# Engineering a nanobody against a DUF2258 protein

The target was a DUF2258 domain-containing protein from the TACK group.

Target sequence: MPKEDETRDLERAEEYEQTIARATAIGKNKMELSTGLIIAARYADKLRRVALVAFSKMVPKDIIIRDISELNKQLYDVIVNQMKIDKLDVIRILVDAEYDEQNQKLVFSNVRIIRYLTEEQCSKKYEEVNKQLEEYKKKYEELSRQVEEFKEKIRQVEEALKALT

Starting nanobody, numbered sequentially: QVQLQESGGGLVQAGGSLRLSCAASGNLIVPFAMGWYRQAPGKERELVAGITSDGRANYADSVKGRFTISRDNAKNTVYLQMNSLKPEDTAVYYCAVSLNTYGLGRLQYDYWGQGTQVTVSS

The two are predicted to dock like this:
């Protein structure tokens, strides 16, 4: 009995603390929303909850839900298709949200998506980039040598032509 | 999700002017960056001009002083005013946008338009 109540209270405190700390006023009717560090698969639910807490006192709930849902669809394309973030990757999303009362919508801007890697993952990416760099260096050196060889052949042809005239 | 509609291309005589427009519709995100690229036949696509959401513009050296980029964040629309056009400006012009910033690194454009032809006759 006491452990169940304590666990529920801790979960609620954690939820409030995370949600409140994830929304910062940055202007009139404008908030910076953050997921904090999360598993990428969980970003949409987190942003919705943060937005509801941040805007519920000044924006109708159905507008918040509508517009956050559209944002999440657009973020899905960026996260999955463009950035190729794996669903289990650790990320943080920051976005500025402003209520446009005249048009009765949330306007989003300044989207920042940060992928966090383990030290091992960072080392593997560094090795991959280094390998590509060495391949490009090799190609550049080979091309430079070919250009110099071509220049020498041109000089030889020019000399041969002068000998004929 | 993000739909880019380009307009304003066409045929113009050298020394003339054109104004390209591109609206980013179907989304609620004010793009972090919007810009124009061009590709002439047989050449690689090159940056012409870009502009951030706070209005900072950058230009390719070949167009500085002749082209002006601007944007209207309320309409999510980017414009390219092209003056003193030259035959070498002939290309397909592509609108590009980025919805986000990847830290403090280089601007990366994630969405592309279909392109609009600009032809400058001599």
């Amino acid at each position: 009995m006491p452990k169940e109540d304590e666990t529920r209270d801790l979960e609620r405190a954690e939820e409030y603390e995370q949600t409140i700390a994830r929304a910062t006023a940055i202007g009139k009717n404008k908030m910076e929303l953050s997921t904090g560090l999360i598993i990428a698969a969980r970003y949409a639910d987190k942003l919705r909850r943060v937005a509801l807490v941040a805007f519920s006192k000044m924006v109708p709930k159905d507008i918040i839900i509508r517009d956050i849902s559209e944002l999440n669809k657009q973020l899905y394309d960026v996260i999955v298709n463009q950035m190729k973030i794996d669903k289990l990757d650790v990320i943080r999303i920051l976005v500025d949200a402003e209520y446009d009362e005249q048009n009765q919508k949330l306007v989003f801007s300044n989207v920042r998506i940060i992928r966090y890697l383990t030290e091992e993952q960072c080392s593997k990416k560094y090795e991959e980039v280094n390998k590509q760099l060495e391949e490009y260096k090799k190609k550049y050196e080979e091309l430079s040598r070919q250009v110099e060889e071509f220049k020498e052949k041109i000089r030889q042809v020019e000399e041969a032509l002068k000998a004929l005239t | 999700q993000v739909q880019l509609q380009e307009s304003g291309g066409g045929l113009v005589q050298a020394g003339g002017s054109l104004r390209l427009s591109c609206a980013a519709s179907g989304n609620l995100i004010v793009p972090f960056a919007m810009g124009w690229y061009r590709q002439a036949p047989g050449k690689e696509r090159e940056l012409v001009a870009g502009i951030t959401s706070d209005g900072r513009a950058n230009y390719a050296d070949s167009v500085k002083g002749r082209f002006t980029i601007s944007r209207d964040n309320a309409k999510n629309t980017v414009y390219l005013q092209m003056n003193s056009l030259k035959p070498e400006d002939t290309a397909v012009y592509y609108c590009a946008v980025s919805l986000n910033t990847y830290g403090l690194g280089r601007l990366q454009y994630d969405y592309w338009g279909q392109g609009t032809q600009v032809t400058v006759s001599s």

All structures and binding effects described here came from computation, not experiment.

## The CDR1 and CDR3 loops

The first mutation, N100E, replaced CDR3's Asn100, which rested against target Val111. Predicted affinity fell sharply, and no reliable binding pose emerged. The likely cost was placing a charge beside a hydrophobic part of the target.

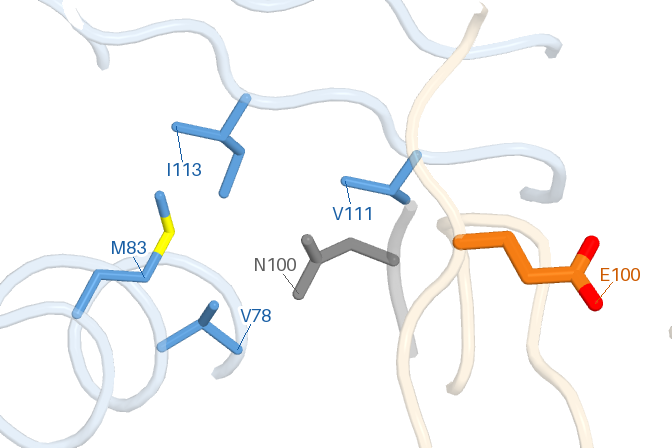
N100E overlaid on the template's pose near target Val111 and Ile113, with the old side chain gray, the new one orange and target residues blue. In every panel, a dashed line is a polar contact in that particular model; the text follows the consensus of the predictions, so the two can differ.

In CDR1, N27F replaced an asparagine that only grazed target Gln74. Predicted affinity was far lower, and the complex could not be modelled with confidence. So faint a contact explained little, though a bulky ring may have suited this polar spot poorly.

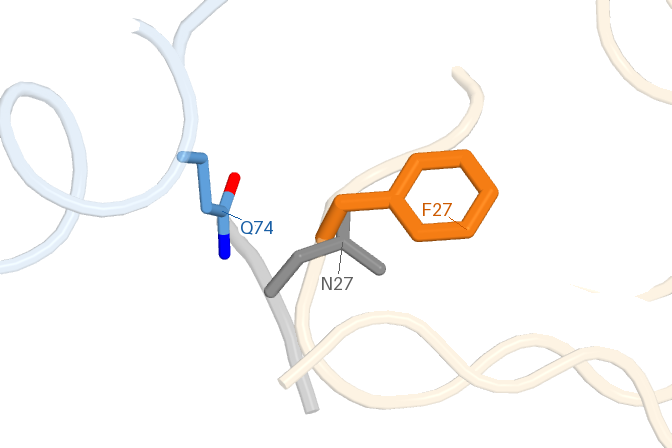
N27F overlaid on the template's pose beside target Gln74.

V30G/Y102N altered both loops. Val30 had touched target Ser109 and formed a main-chain hydrogen bond with Phe108, while Tyr102 lay against target Met83. Predicted affinity dropped steeply, leaving the pose uncertain. Glycine may have loosened the backbone pairing, but the two mutations could not be judged separately.

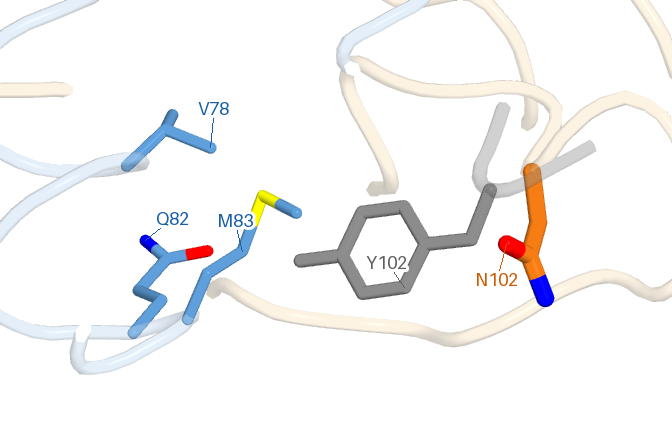
Y102N overlaid on the template's pose near target Val78, Gln82 and Met83.

N27D/L99R changed two residues with marginal contacts, Asn27 to target Gln74 and Leu99 to target Val111. The design had much lower predicted affinity and no dependable pose. Either new charge could have been responsible, with Arg99 perhaps a poor match for the nearby target valines.

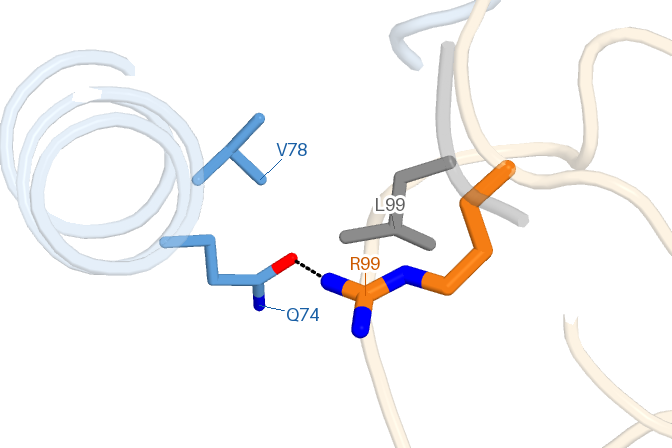
L99R near target Gln74 and Val78.

## The target helix from Asp67 to Gln82

N27T/L28V/D110Q came next. Asn27 had brushed target Gln74, and Asp110 had touched target Gln82. Leu28 had contacted target Asp67, Glu70 and Phe108, also pairing with the Phe108 backbone. Predicted affinity rose, and this design became the template.

Thr27 and the Val28 backbone now both hydrogen-bonded to target Gln74. Val28 traded target Asp67 for Leu71, and Gln110 stayed against Gln82. The new bonds may have outweighed two losses elsewhere: Ile29's contact with target Gln74 and Tyr111's hydrogen bond to target Gln82.

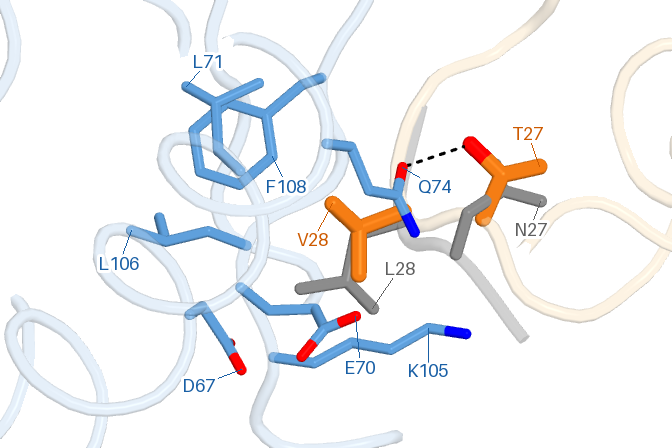
L28V and N27T near target Glu70, Leu71, Gln74 and Phe108.

G26H/T27I/L99M involved two hydrogen-bond partners of target Gln74, the Gly26 backbone and Thr27, along with Leu99, which skimmed target Val78 and Val111. A large fall in predicted affinity followed, with no trustworthy pose. Isoleucine lacks threonine's hydroxyl, and histidine may have strained the loop where glycine had fitted.

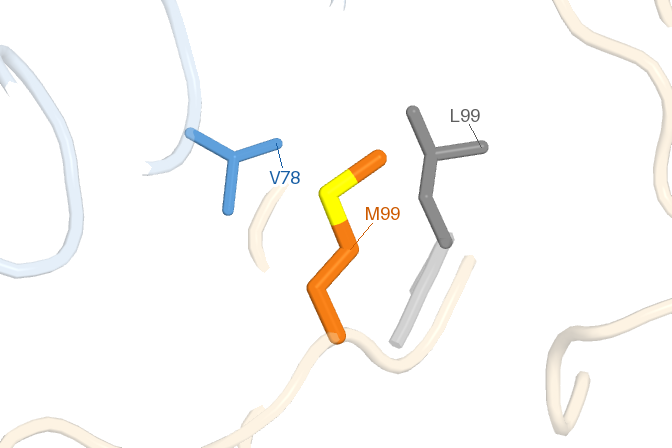
L99M overlaid on the template's pose beside target Val78.

T27I/V28D/L99D changed Thr27 and Leu99 again, together with Val28, which nestled against target Glu70, Leu71 and Phe108. Predicted affinity was far below the template's, and the binding mode was unresolved. Besides losing the hydroxyl, the design put acids near target Glu70 and Val78, plausibly causing repulsion at one site and charge burial at the other.

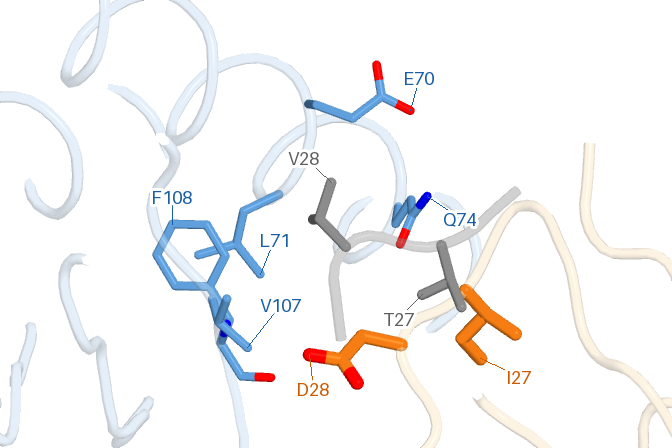
V28D and T27I overlaid on the template's pose near target Glu70, Leu71, Gln74 and Phe108.

The single mutation Q110M replaced the glutamine lying against target Gln82. Predicted affinity fell a long way, and no convincing pose was found. Methionine is similar in size, and both aspartate and glutamine had been accommodated, so this position probably needed polarity.

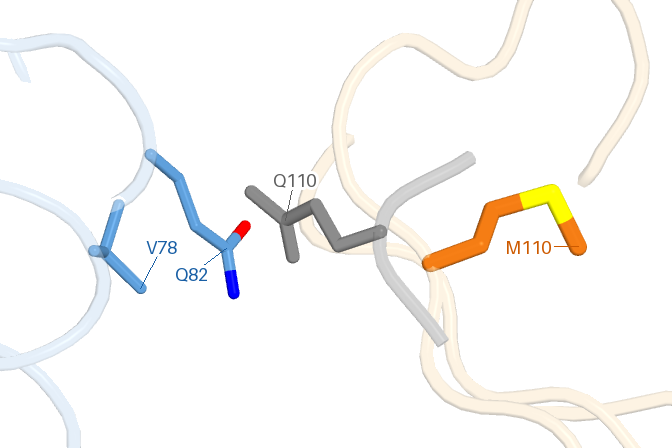
Q110M near target Val78 and Gln82.

T27S/V28L shortened Thr27, a hydrogen-bond partner of target Gln74, and restored leucine where Val28 had met target Glu70, Leu71 and Phe108. Predicted affinity was higher, making this the new template.

Ser27 kept the hydrogen bond. Leu28 regained target Asp67 but gave up Leu71 and the backbone bond to Gln74, while Ile29 touched target Gln74 again. These exchanges did not clearly explain the gain.

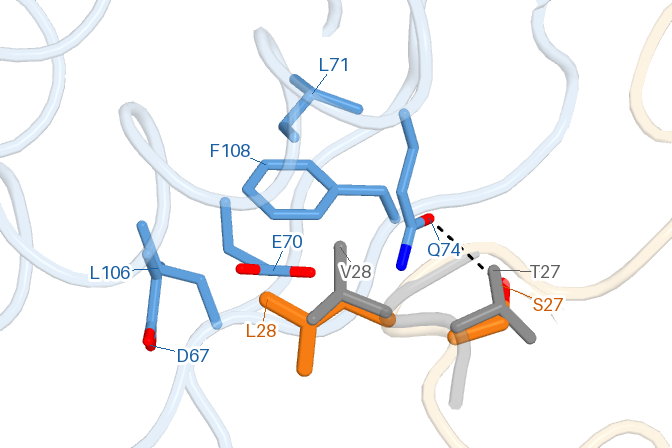
V28L and T27S near target Asp67, Glu70, Gln74 and Phe108.

## The target strand from Phe108 to Ile113

L28K/N100F/Y102F replaced Leu28, set against target Asp67, Glu70 and Phe108; Asn100, against target Val111 and Ile113; and Tyr102, against target Met83. Predicted affinity fell.

Lys28 formed a salt bridge with target Asp67 and a backbone hydrogen bond to Gln74. Phe100 additionally reached target Leu75 and Val78, and Phe102 reached Val78 and Ile113. However, residue 28 lost its main-chain bond to target Phe108, and that pairing may have mattered more than the added contacts.

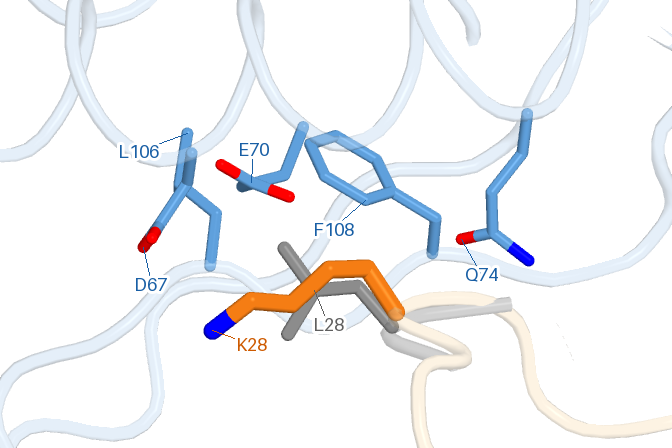
L28K near target Asp67, Glu70, Gln74 and Phe108.

T101E changed a threonine whose backbone hydrogen-bonded to that of target Val111. Predicted affinity rose, and the mutation joined the template.

Glu101 preserved that bond and also lay along target Arg112, while Gln110 picked up a contact with target Val78. Opposite charges probably helped, although no salt bridge was modelled. Glutamate thus had opposite effects at adjacent positions, apparently because 100 faced hydrophobic residues and 101 an arginine.

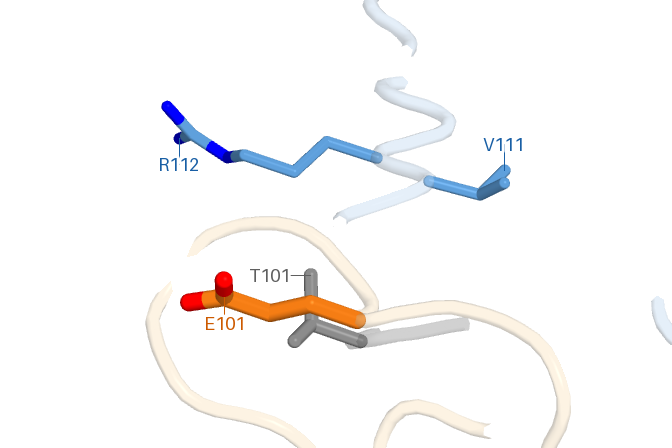
T101E beside target Val111 and Arg112.

## The interface core and rim

L28Q/Y111R replaced Leu28, with its contacts to target Asp67, Glu70 and Phe108, and Tyr111, which hydrogen-bonded to target Asp77. Predicted affinity was much lower, and the nanobody could not be placed reliably. Arginine might in principle pair with Asp77, but losing the leucine, the aromatic ring or both apparently cost more.

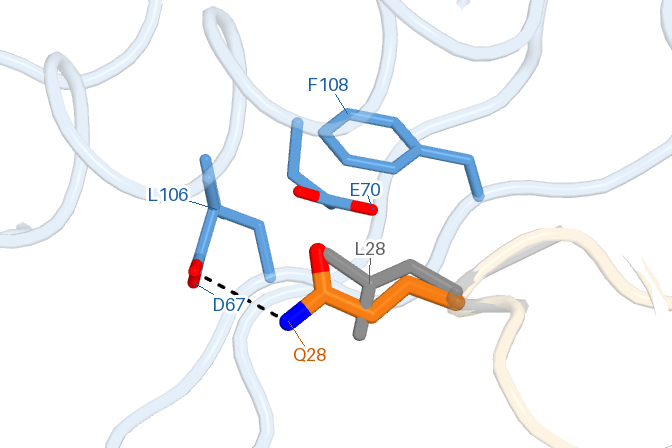
L28Q near target Asp67, Glu70 and Phe108.

D54R reversed the charge of a CDR2 residue that had no consistent contact with the target. Predicted affinity was essentially unchanged, and the template was retained. Arg54 made no lasting contact either, suggesting that the position lay outside the interface.

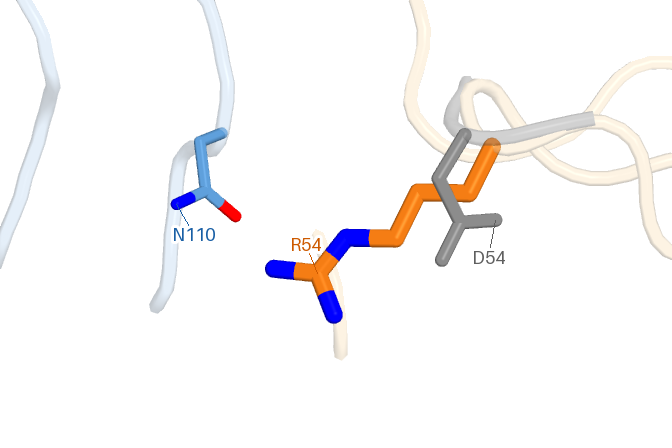
D54R with target Asn110.

I29T/L99K/G103R altered Ile29, which sat against target Leu71, Gln74 and Val111; Leu99, against target Val78; and Gly103, just within reach of target Ile113. Predicted affinity plunged, and no credible pose remained. Each mutation brought a polar or charged group toward hydrophobic target surface, so any of them could have contributed.

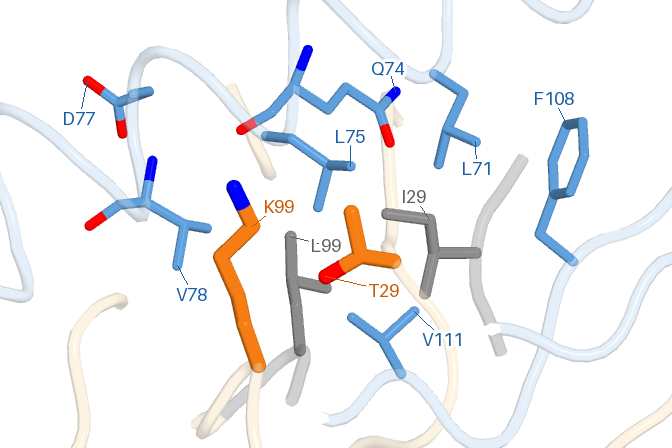
I29T and L99K overlaid on the template's pose near target Leu71, Gln74, Val78 and Val111.

L28I/Y102Q replaced Leu28, still against target Asp67, Glu70 and Phe108, and Tyr102, against target Met83. Predicted affinity was higher, and both mutations were kept.

Ile28 retained leucine's contacts, including the Phe108 backbone pairing, and added target Leu71 and a backbone bond to Gln74. Gln102 only brushed target Met83 and Ile113. Tyr111 took over the contact with target Val78 from Gln110, and Ile29 lost target Gln74. Isoleucine combined the contacts of valine and leucine, a plausible source of the gain, though it was not tested alone.

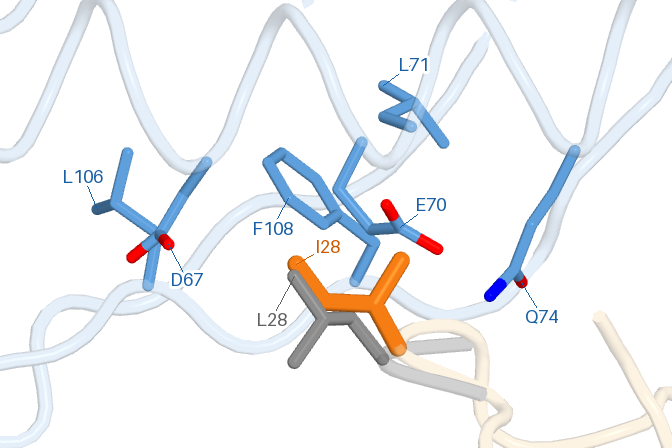
L28I near target Asp67, Glu70, Leu71, Gln74 and Phe108.

## What the target wants from a binder

The best design carried N27S/L28I/T101E/Y102Q/D110Q. Its predicted affinity was far higher than that of the starting nanobody, and its interface was modelled with confidence.

Best design: QVQLQESGGGLVQAGGSLRLSCAASGSIIVPFAMGWYRQAPGKERELVAGITSDGRANYADSVKGRFTISRDNAKNTVYLQMNSLKPEDTAVYYCAVSLNEQGLGRLQYQYWGQGTQVTVSS

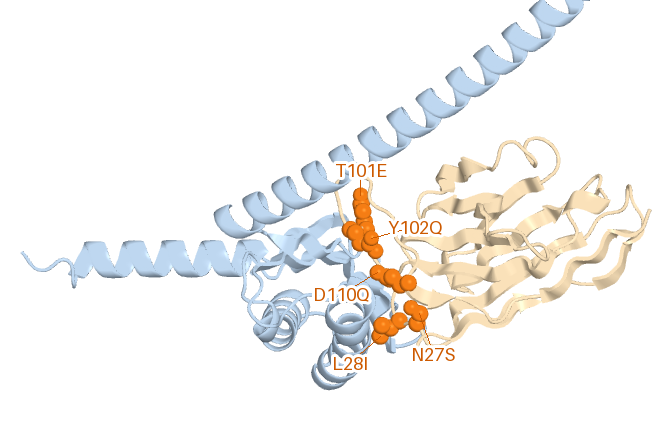
The final complex, with the target pale blue, the nanobody pale orange and side chains that differ from the start as orange spheres.

The predictions favored main-chain pairing of binder residues 28 and 30 with target Phe108, and of residue 101 with target Val111. Around these bonds they favored aliphatic side chains: Ile28 and Ile29 by target Leu71, Val30 by Ser109 and Leu99 by Val78. Target Gln74 was best served by Gly26 and a small hydroxyl-bearing residue at 27. CDR3 did best with neutral Asn100, Glu101 beside target Arg112, polar Gln110 at target Gln82 and Tyr111 bonded to target Asp77. Position 102 did not require an aromatic ring.

The clearest mutations to avoid, each tested alone, were N27F, N100E and Q110M. Polar or charged residues at 28, 29 and 99 also accompanied lower predicted affinity, although only in combination with other mutations.